The site on this target, an Rrf2 family transcriptional regulator from Elusimicrobia bacterium RIFOXYD2_FULL_34_15, posed a problem of mixed chemistry. Its short strands offered leucine and valine, but the loops beside them were rich in serine, asparagine, arginine and lysine. A binder had to cover the greasy parts while accommodating their polar and charged neighbours.

The target sequence: MKLINKDTDCAVRAILYIEKNSNRLVSTSLLNSEFNISRHYLRKILHILQIKRILKSVKGVKGGFLLVRPADKISLIDLVRIFQGEVNLNKCFFKKKICANIKTCPLRKEVKNIERYVVNRLKAVTIAQLSKKSGEKRRKL

The starting design, a helical minibinder of 89 residues: SKKEQEKAYEEEKFSMQVRFLRIKTIAEYYRDEGLVERGKKDLKRQLEQAVKLIKKEAKILDKKLRKKLKKDLKKAKKELEKELEKILQ

Folding the sequences together gives this model.
Amino acid sequence: MKLINKDTDCAVRAILYIEKNSNRLVSTSLLNSEFNISRHYLRKILHILQIKRILKSVKGVKGGFLLVRPADKISLIDLVRIFQGEVNLNKCFFKKKICANIKTCPLRKEVKNIERYVVNRLKAVTIAQLSKKSGEKRRKL
Amino acid sequence: SKKEQEKAYEEEKFSMQVRFLRIKTIAEYYRDEGLVERGKKDLKRQLEQAVKLIKKEAKILDKKLRKKLKKDLKKAKKELEKELEKILQ
């Protein structure tokens, strides 16, 4: 069970890099060299972020991407929803086959409480927070 | 060298332009989201921070070019403030 899939992980890393480098436009080539992630895959992720109005592209020789939302207005739940859909940990595979009333199922109730906690924590984590905590991992050789 | 300093000046000028473009783009976000009053406060803070960073980064320039960049900054800041008022009116 993975909370963050590959697309979301890539998006978070790209957005953090762009936020930390707000003095330049960040190209797919720069992200490719910094993360060793293929340009084709990066273009797909960045295009989705542009459609979702998190990034804006600027064309030209010195072109690239910049954030169009304040970093404290971009939460992990936003990115999870974009790339994975709604968080859903509470699926009953047996439904009415074995339960007369799913709403009173003690197992589903506990799983729903865990799901709510996960969603609330994802809402609380923003790009601004991650950027402040993020160390100096970019400039190693 | 003189050529290295002139290249550094052009890079710092471009960096300044990118920082101000980001601020303008965020202003458009606040307008589009209907958050104009919160936007004004946040954008003032972001502009003050950007100006501070631009001045800090300019320290790599010699005195002549640093003065030139500060003149560019004053002009660009005034122009950006006019644009922000128009966007958020």
């Amino acid at each position: 069970m993975k909370l963050i899939n590959k697309d979301t992980d890539c998006a978070v890393r790209a957005i953090l890099y762009i936020e930390k480098n707000s003095n330049r436009l960040v190209s797919t080539s720069l992200l490719n060299s910094e993360f060793n992630i293929s340009r084709h895959y990066l273009r797909k992720i960045l295009h989705i972020l542009q459609i979702k109005r998190i990034l804006k592209s600027v064309k030209g020789v010195k072109g690239g991407f910049l954030l169009v939302r304040p970093a404290d207005k971009i939460s992990l739940i936003d990115l999870v929803r974009i790339f994975q859909g709604e968080v859903n940990l509470n699926k009953c595979f047996f439904k009415k086959k074995i339960c007369a009333n799913i709403k009173t199922c003690p197992l589903r109730k506990e799983v729903k409480n865990i799901e709510r906690y996960v969603v609330n924590r994802l809402k609380a984590v923003t790009i601004a927070q991650l950027s402040k905590k993020s160390g100096e991992k970019r400039r190693k050789l | 060298s003189k050529k290295e300093q002139e290249k550094a000046y052009e890079e710092e000028k471009f960096s300044m332009q990118v920082r101000f473009l980001r601020i303008k783009t965020i202003a458009e976000y606040y307008r589009d989201e209907g958050l104009v009053e919160r936007g004004k406060k946040d954008l003032k803070r972001q502009l003050e921070q950007a100006v501070k960073l631009i001045k800090k980064e300019a320290k790599i320039l010699d005195k002549k070019l640093r003065k030139k960049l500060k003149k560019d900054l004053k002009k660009a800041k005034k122009e950006l403030e006019k644009e922000l008022e128009k966007i958020l009116q």

Every structure and every effect on binding described here came from computation, so each is at best a plausible estimate and none was measured.

The binder's first helix lay across the site. Its Phe14, Ser15, Val18 and Arg19 faced the target's Ser22 to Leu25 stretch and nearby Lys62. Further along, binder residues 21 to 30 met the target's Leu66 to Pro70, and the binder's Arg22 formed a salt bridge with the target's Glu19. A script chose the edits, making each mutant from the best design so far.

## Positions 21 and 26

Isoleucine in place of Leu21, together with methionine in place of Ile26, underperformed the starting design in silico. The new side chains kept the old partners, the target's Leu66 and Pro70 respectively. The binder's Arg22, however, lost its hydrogen bond to the backbone of the target's Leu67 while gaining contact with Ser22. The helix may have sat a little differently, though neither edit could be singled out.

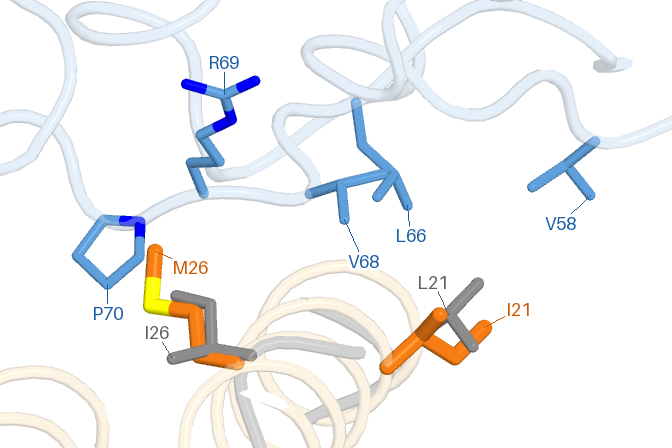
Isoleucine for Leu21 and methionine for Ile26 near the target's Leu66 and Pro70, with old side chains gray, new ones orange and target residues blue. Only one of the repeated predictions is pictured each time, with dashes for its possible hydrogen bonds; the text goes by what most predictions agree on, which may be fewer bonds.

## Positions 29 and 32

With leucine in place of Tyr29 and glutamine in place of Asp32, predicted binding was much weaker. Tyr29 had rested against the target's Arg69 and Pro70, while Asp32 had no consistent partner. The mutant could not be placed reliably on the target, so its contacts were unknown. Losing the broad aromatic face was a plausible cause, but the edits were not separated.

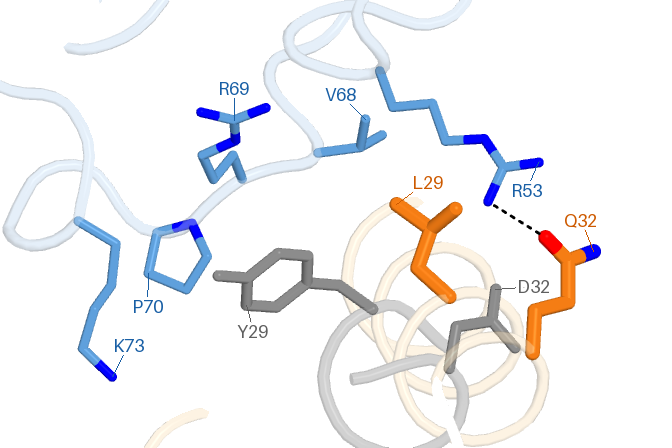
Leucine for Tyr29 and glutamine for Asp32, with the target's Arg53, Arg69, Pro70 and Lys73.

## Position 15

Glycine in place of Ser15 was predicted to strengthen binding. Serine had touched the target's Asn23 and hydrogen-bonded to its backbone. Glycine only grazed that residue, while the binder's Arg19 gained closer contact with the target's Ser22. Glycine usually costs a helix some stability, but having no side chain may have let this one settle against the loop. The mutant became the best design so far.

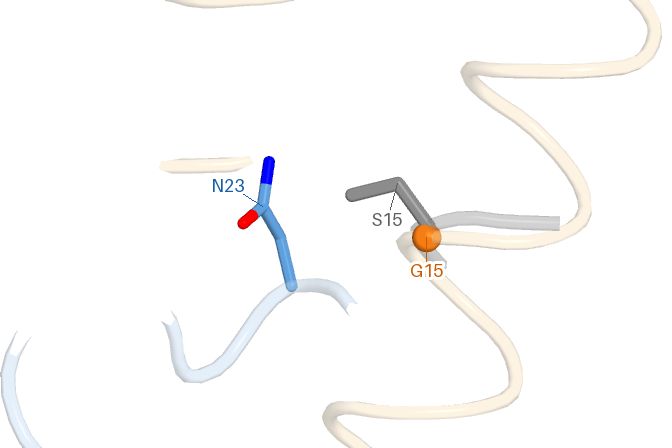
Glycine for Ser15, beside the target's Asn23.

## Position 18

Tyrosine in place of Val18 was predicted to be strongly deleterious. It met the same target residues as valine, Asn23, Arg24 and Leu25, but its neighbours suffered: the binder's Phe14 lost the target's Lys62, and Arg19 lost its newly gained contact with Ser22. The binder's Asp42 also came near the target's like-charged Asp72. The ring probably needed more room than the loop allowed.

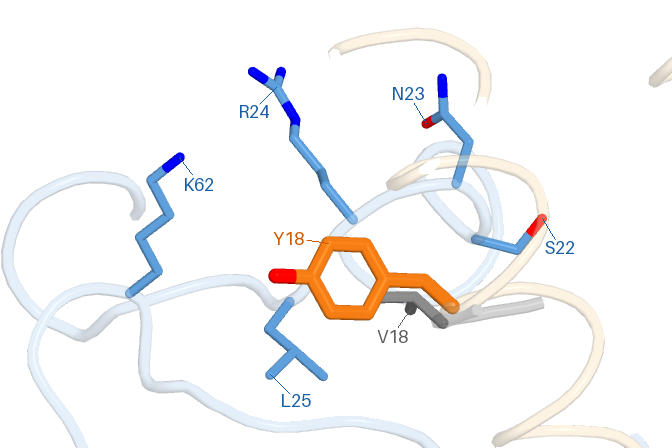
Tyrosine for Val18, with the target's Asn23, Arg24, Leu25 and Lys62.

## Position 52

Glutamate in place of Lys52 was predicted to be neutral. Neither side chain made steady contact with the target from this spot on the second helix, which presumably explained why reversing the charge mattered so little.

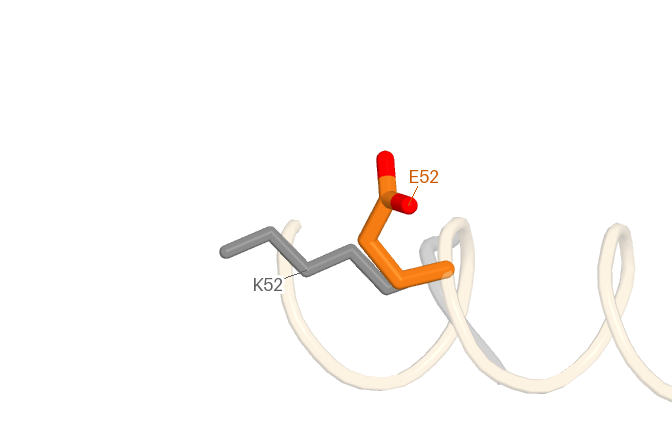
Glutamate for Lys52, with no target residue near enough to be drawn.

## Position 26

Phenylalanine in place of Ile26 outperformed the best design so far in silico. Isoleucine had reached only the target's Pro70, whereas the ring lay along Leu67, Val68, Arg69 and Pro70. The binder's Thr25 also gained a hydrogen bond to the target's Leu67 backbone. Wider coverage of this largely nonpolar stretch seemed to outweigh any repulsion as the binder's Asp42 approached the target's Asp72. The edit was carried forward with Gly15.

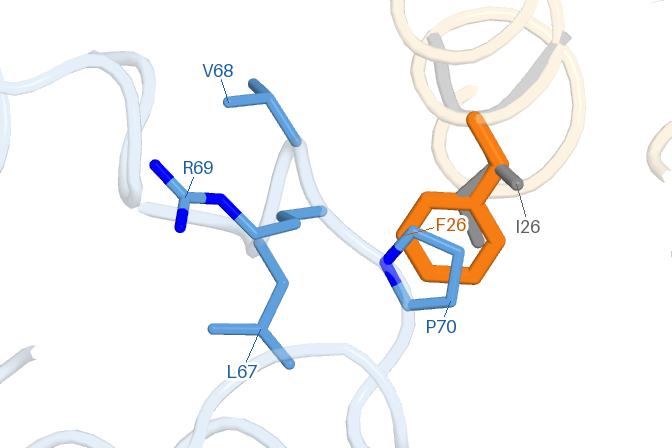
Phenylalanine for Ile26, with the target's Leu67, Val68, Arg69 and Pro70.

## Position 19

Predicted binding was weaker with phenylalanine in place of Arg19. Arginine had hydrogen-bonded to the target's Ser22 and leaned on Asn23. The ring touched Ser22 and Leu141 but could not supply that bond, and the binder's Thr25 lost its own bond to the target's Leu67. A purely nonpolar group appeared to suit this polar loop poorly.

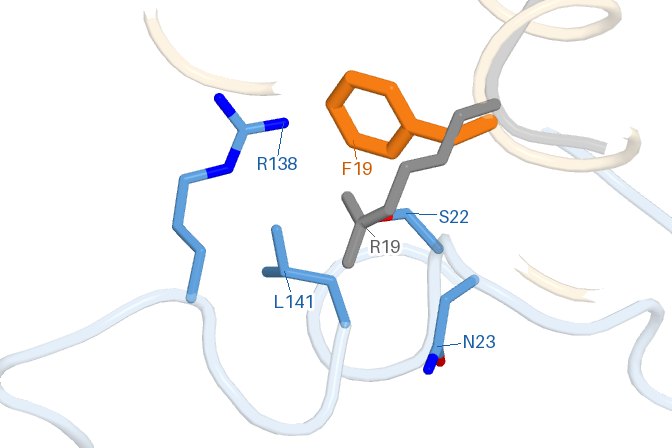
Phenylalanine for Arg19, with the target's Ser22, Asn23 and Leu141.

## Positions 15 and 18

A mutant with tyrosine in place of Gly15 and glutamine in place of Val18 underperformed by a wide margin in silico. Tyrosine pressed against the target's Asn23, which glycine had only brushed. Glutamine kept valine's contacts with Arg24 and Leu25 but lost Asn23, and the binder's Arg19 no longer hydrogen-bonded to the target's Ser22. Added bulk may have displaced the loop, though this mutant could not show which edit was responsible.

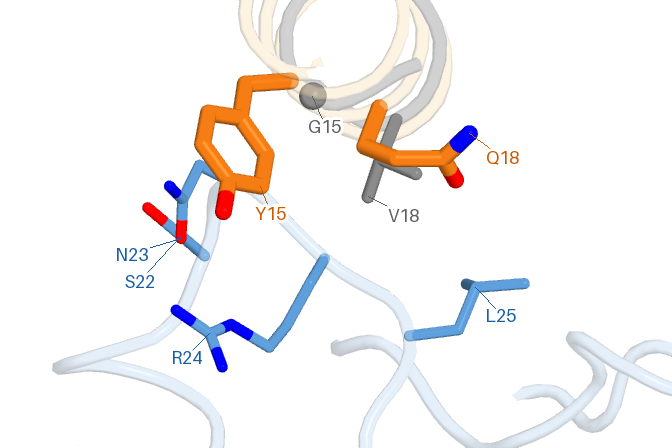
Tyrosine for Gly15 and glutamine for Val18, facing the target's Ser22 to Leu25.

## Position 21

Tyrosine in place of Leu21 left predicted binding about the same, and the leucine stayed. Tyrosine preserved the contact with the target's Leu66 and added a hydrogen bond to Lys56. Such a bond may gain little when both partners could bond to water instead.

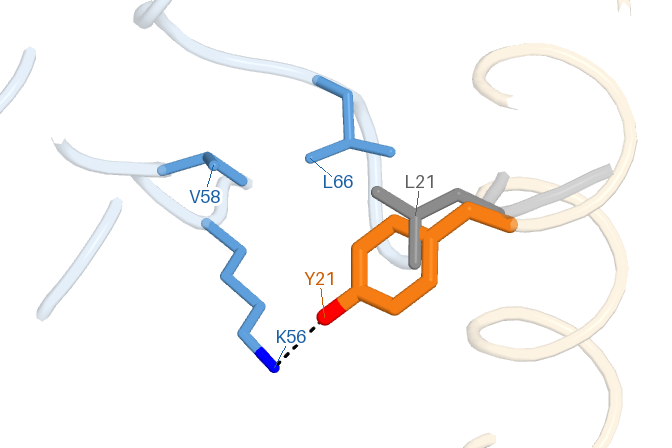
Tyrosine for Leu21, with the target's Lys56, Val58 and Leu66.

## Position 14

Tyrosine in place of Phe14 was also predicted to be neutral. The ring still lay against the target's Lys62, now touched Arg24 too, and hydrogen-bonded to the backbones of Leu25 and Lys62. These richer contacts did not explain the flat result, unless the cost of taking the hydroxyl out of water cancelled them. Phe14 was retained.

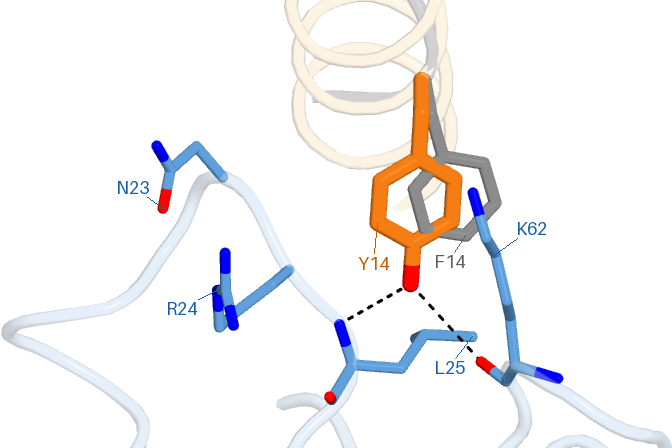
Tyrosine for Phe14, with the target's Arg24, Leu25 and Lys62.

## Positions 19 and 32

Combining tyrosine in place of Arg19 with methionine in place of Asp32 was predicted to weaken binding. Tyrosine touched the target's Ser22 and Asn23 without reproducing arginine's hydrogen bond. In the best design so far, Asp32 had come to form a salt bridge with the target's Arg53, which uncharged methionine merely skimmed. Either lost polar interaction could have contributed.

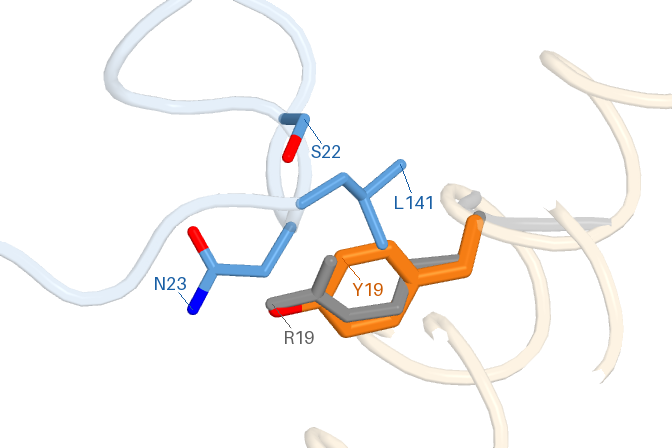
Tyrosine for Arg19, with the target's Ser22, Asn23 and Leu141.

## Position 18 again

Aspartate in place of Val18 made predicted binding far weaker. It touched the target's Arg24 and hydrogen-bonded to the Leu25 backbone, but gave up valine's snug fit against Asn23 and Leu25. Further along, the binder's Arg22 lost its salt bridge with the target's Glu19, and Thr25 exchanged its bond to Leu67 for contact with Leu66. Taken with the tyrosine result, this suggested that the position needed both compact size and nonpolar character.

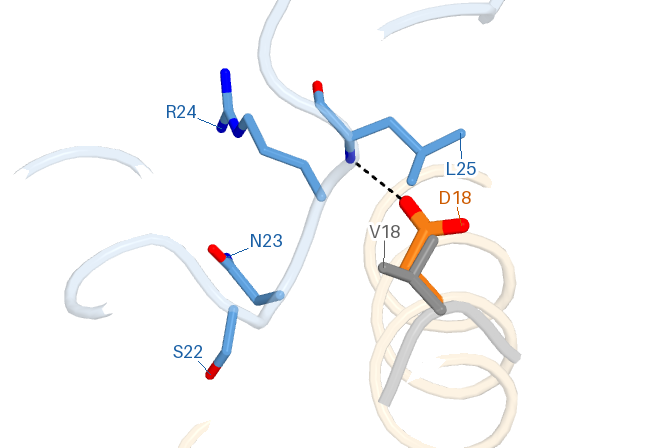
Aspartate for Val18, with the target's Asn23, Arg24 and Leu25.

## Position 32

Glutamate in place of Asp32 performed about as well as the best design so far in silico and was not adopted. Both acids formed the salt bridge with the target's Arg53, whose long, flexible side chain could presumably accommodate either length.

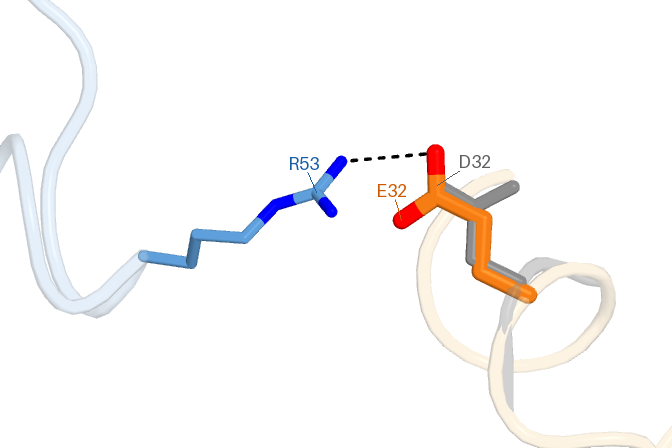
Glutamate for Asp32, beside the target's Arg53.

## Position 38

Leucine in place of Arg38 made no clear difference to predicted binding, so arginine remained. It had been near the target's like-charged Lys73 in the starting design, but had no steady contact by this stage, and leucine made only a glancing one with Lys73. There was apparently little repulsion to relieve.

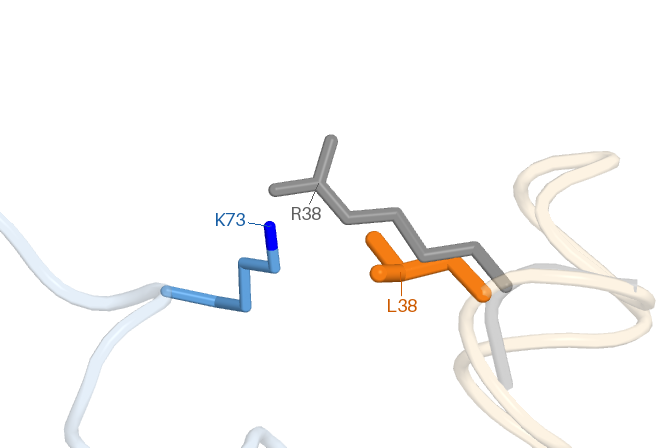
Leucine for Arg38, near the target's Lys73.

## Position 15 again

Tyrosine in place of Gly15, this time alone, was predicted to be highly deleterious. Despite its size, it only brushed the target's Asn23 and Arg24, adding little to glycine's faint contact with Asn23. The contacts showed no clear cause, but the order of glycine, then serine, then tyrosine suggested that space was tight. This edit alone could have accounted for the earlier result with Gln18, leaving glutamine's own effect unresolved.

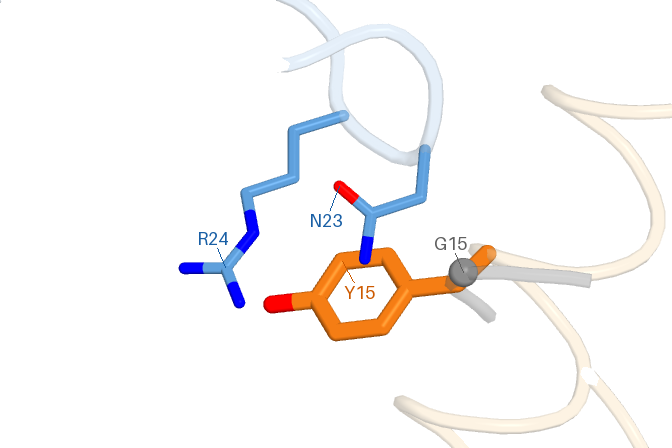
Tyrosine for Gly15, with the target's Asn23 and Arg24.

## Positions 29 and 88

Predicted binding was stronger with tryptophan in place of Tyr29 and phenylalanine in place of Leu88. Tryptophan met the same target residues that tyrosine had by then, Arg69, Pro70 and Lys73, while the binder's Thr25 lost its bond to the target's Leu67. Position 88, on the third helix, had no steady target contact before or after. The larger indole may have covered the proline and basic side chains better, but an indirect effect of Phe88 could not be excluded. Both edits were kept.

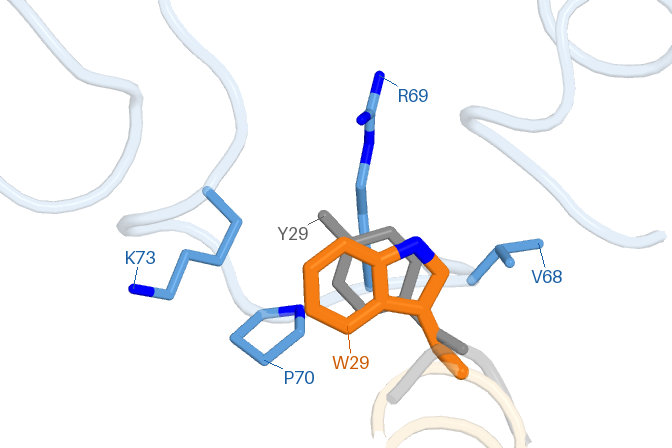
Tryptophan for Tyr29, with the target's Arg69, Pro70 and Lys73.

## Position 19 again

Serine in place of Arg19 underperformed in silico. The short side chain scarcely reached the target's Ser22 and Asn23, and the hydrogen bond to Ser22 disappeared, although the binder's Thr25 gained contact with the target's Leu66. Every replacement tried here had lost that bond, suggesting that arginine's reach mattered along with its polarity.

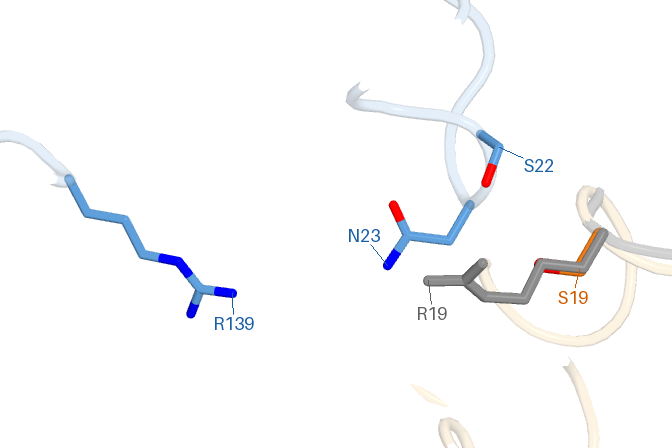
Serine for Arg19, with the target's Ser22, Asn23 and Arg139.

## What the target wanted

The best design overall carried Gly15, Phe26, Trp29 and Phe88. Its interface was modelled with confidence, and its predicted binding was far stronger than that of the starting design.

The final sequence: SKKEQEKAYEEEKFGMQVRFLRIKTFAEWYRDEGLVERGKKDLKRQLEQAVKLIKKEAKILDKKLRKKLKKDLKKAKKELEKELEKIFQ

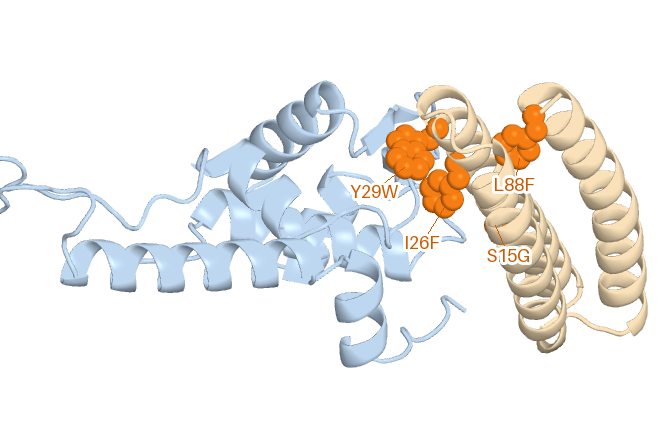
The whole final complex, with the target pale blue, the binder pale orange and the side chains that differ from the start as orange spheres.

The first helix carried the interface, and the predictions favored different chemistry at its two ends. Facing the target's Ser22 to Leu25, they preferred glycine at binder position 15, a compact nonpolar valine at 18 and a long hydrogen bond donor, arginine, at 19. Along the target's Leu67 to Lys73, they favored broad aromatic surfaces: phenylalanine at 26 and probably tryptophan at 29. The binder's Arg22, paired with the target's Glu19, and its Thr25 and Tyr30, against Val68 and Pro70, completed the interface but were never varied.

The predictions tolerated phenylalanine or tyrosine at binder position 14, leucine or tyrosine at 21 and either acid at 32, and were indifferent to the edits at 38 and 52. They disfavored bulk at 15, a large ring or a negative charge at 18, and aromatic or short replacements at 19. Extra hydrogen bonds at 14 and 21 brought no predicted gain, so fitting the space available appeared to matter more than adding polar contacts.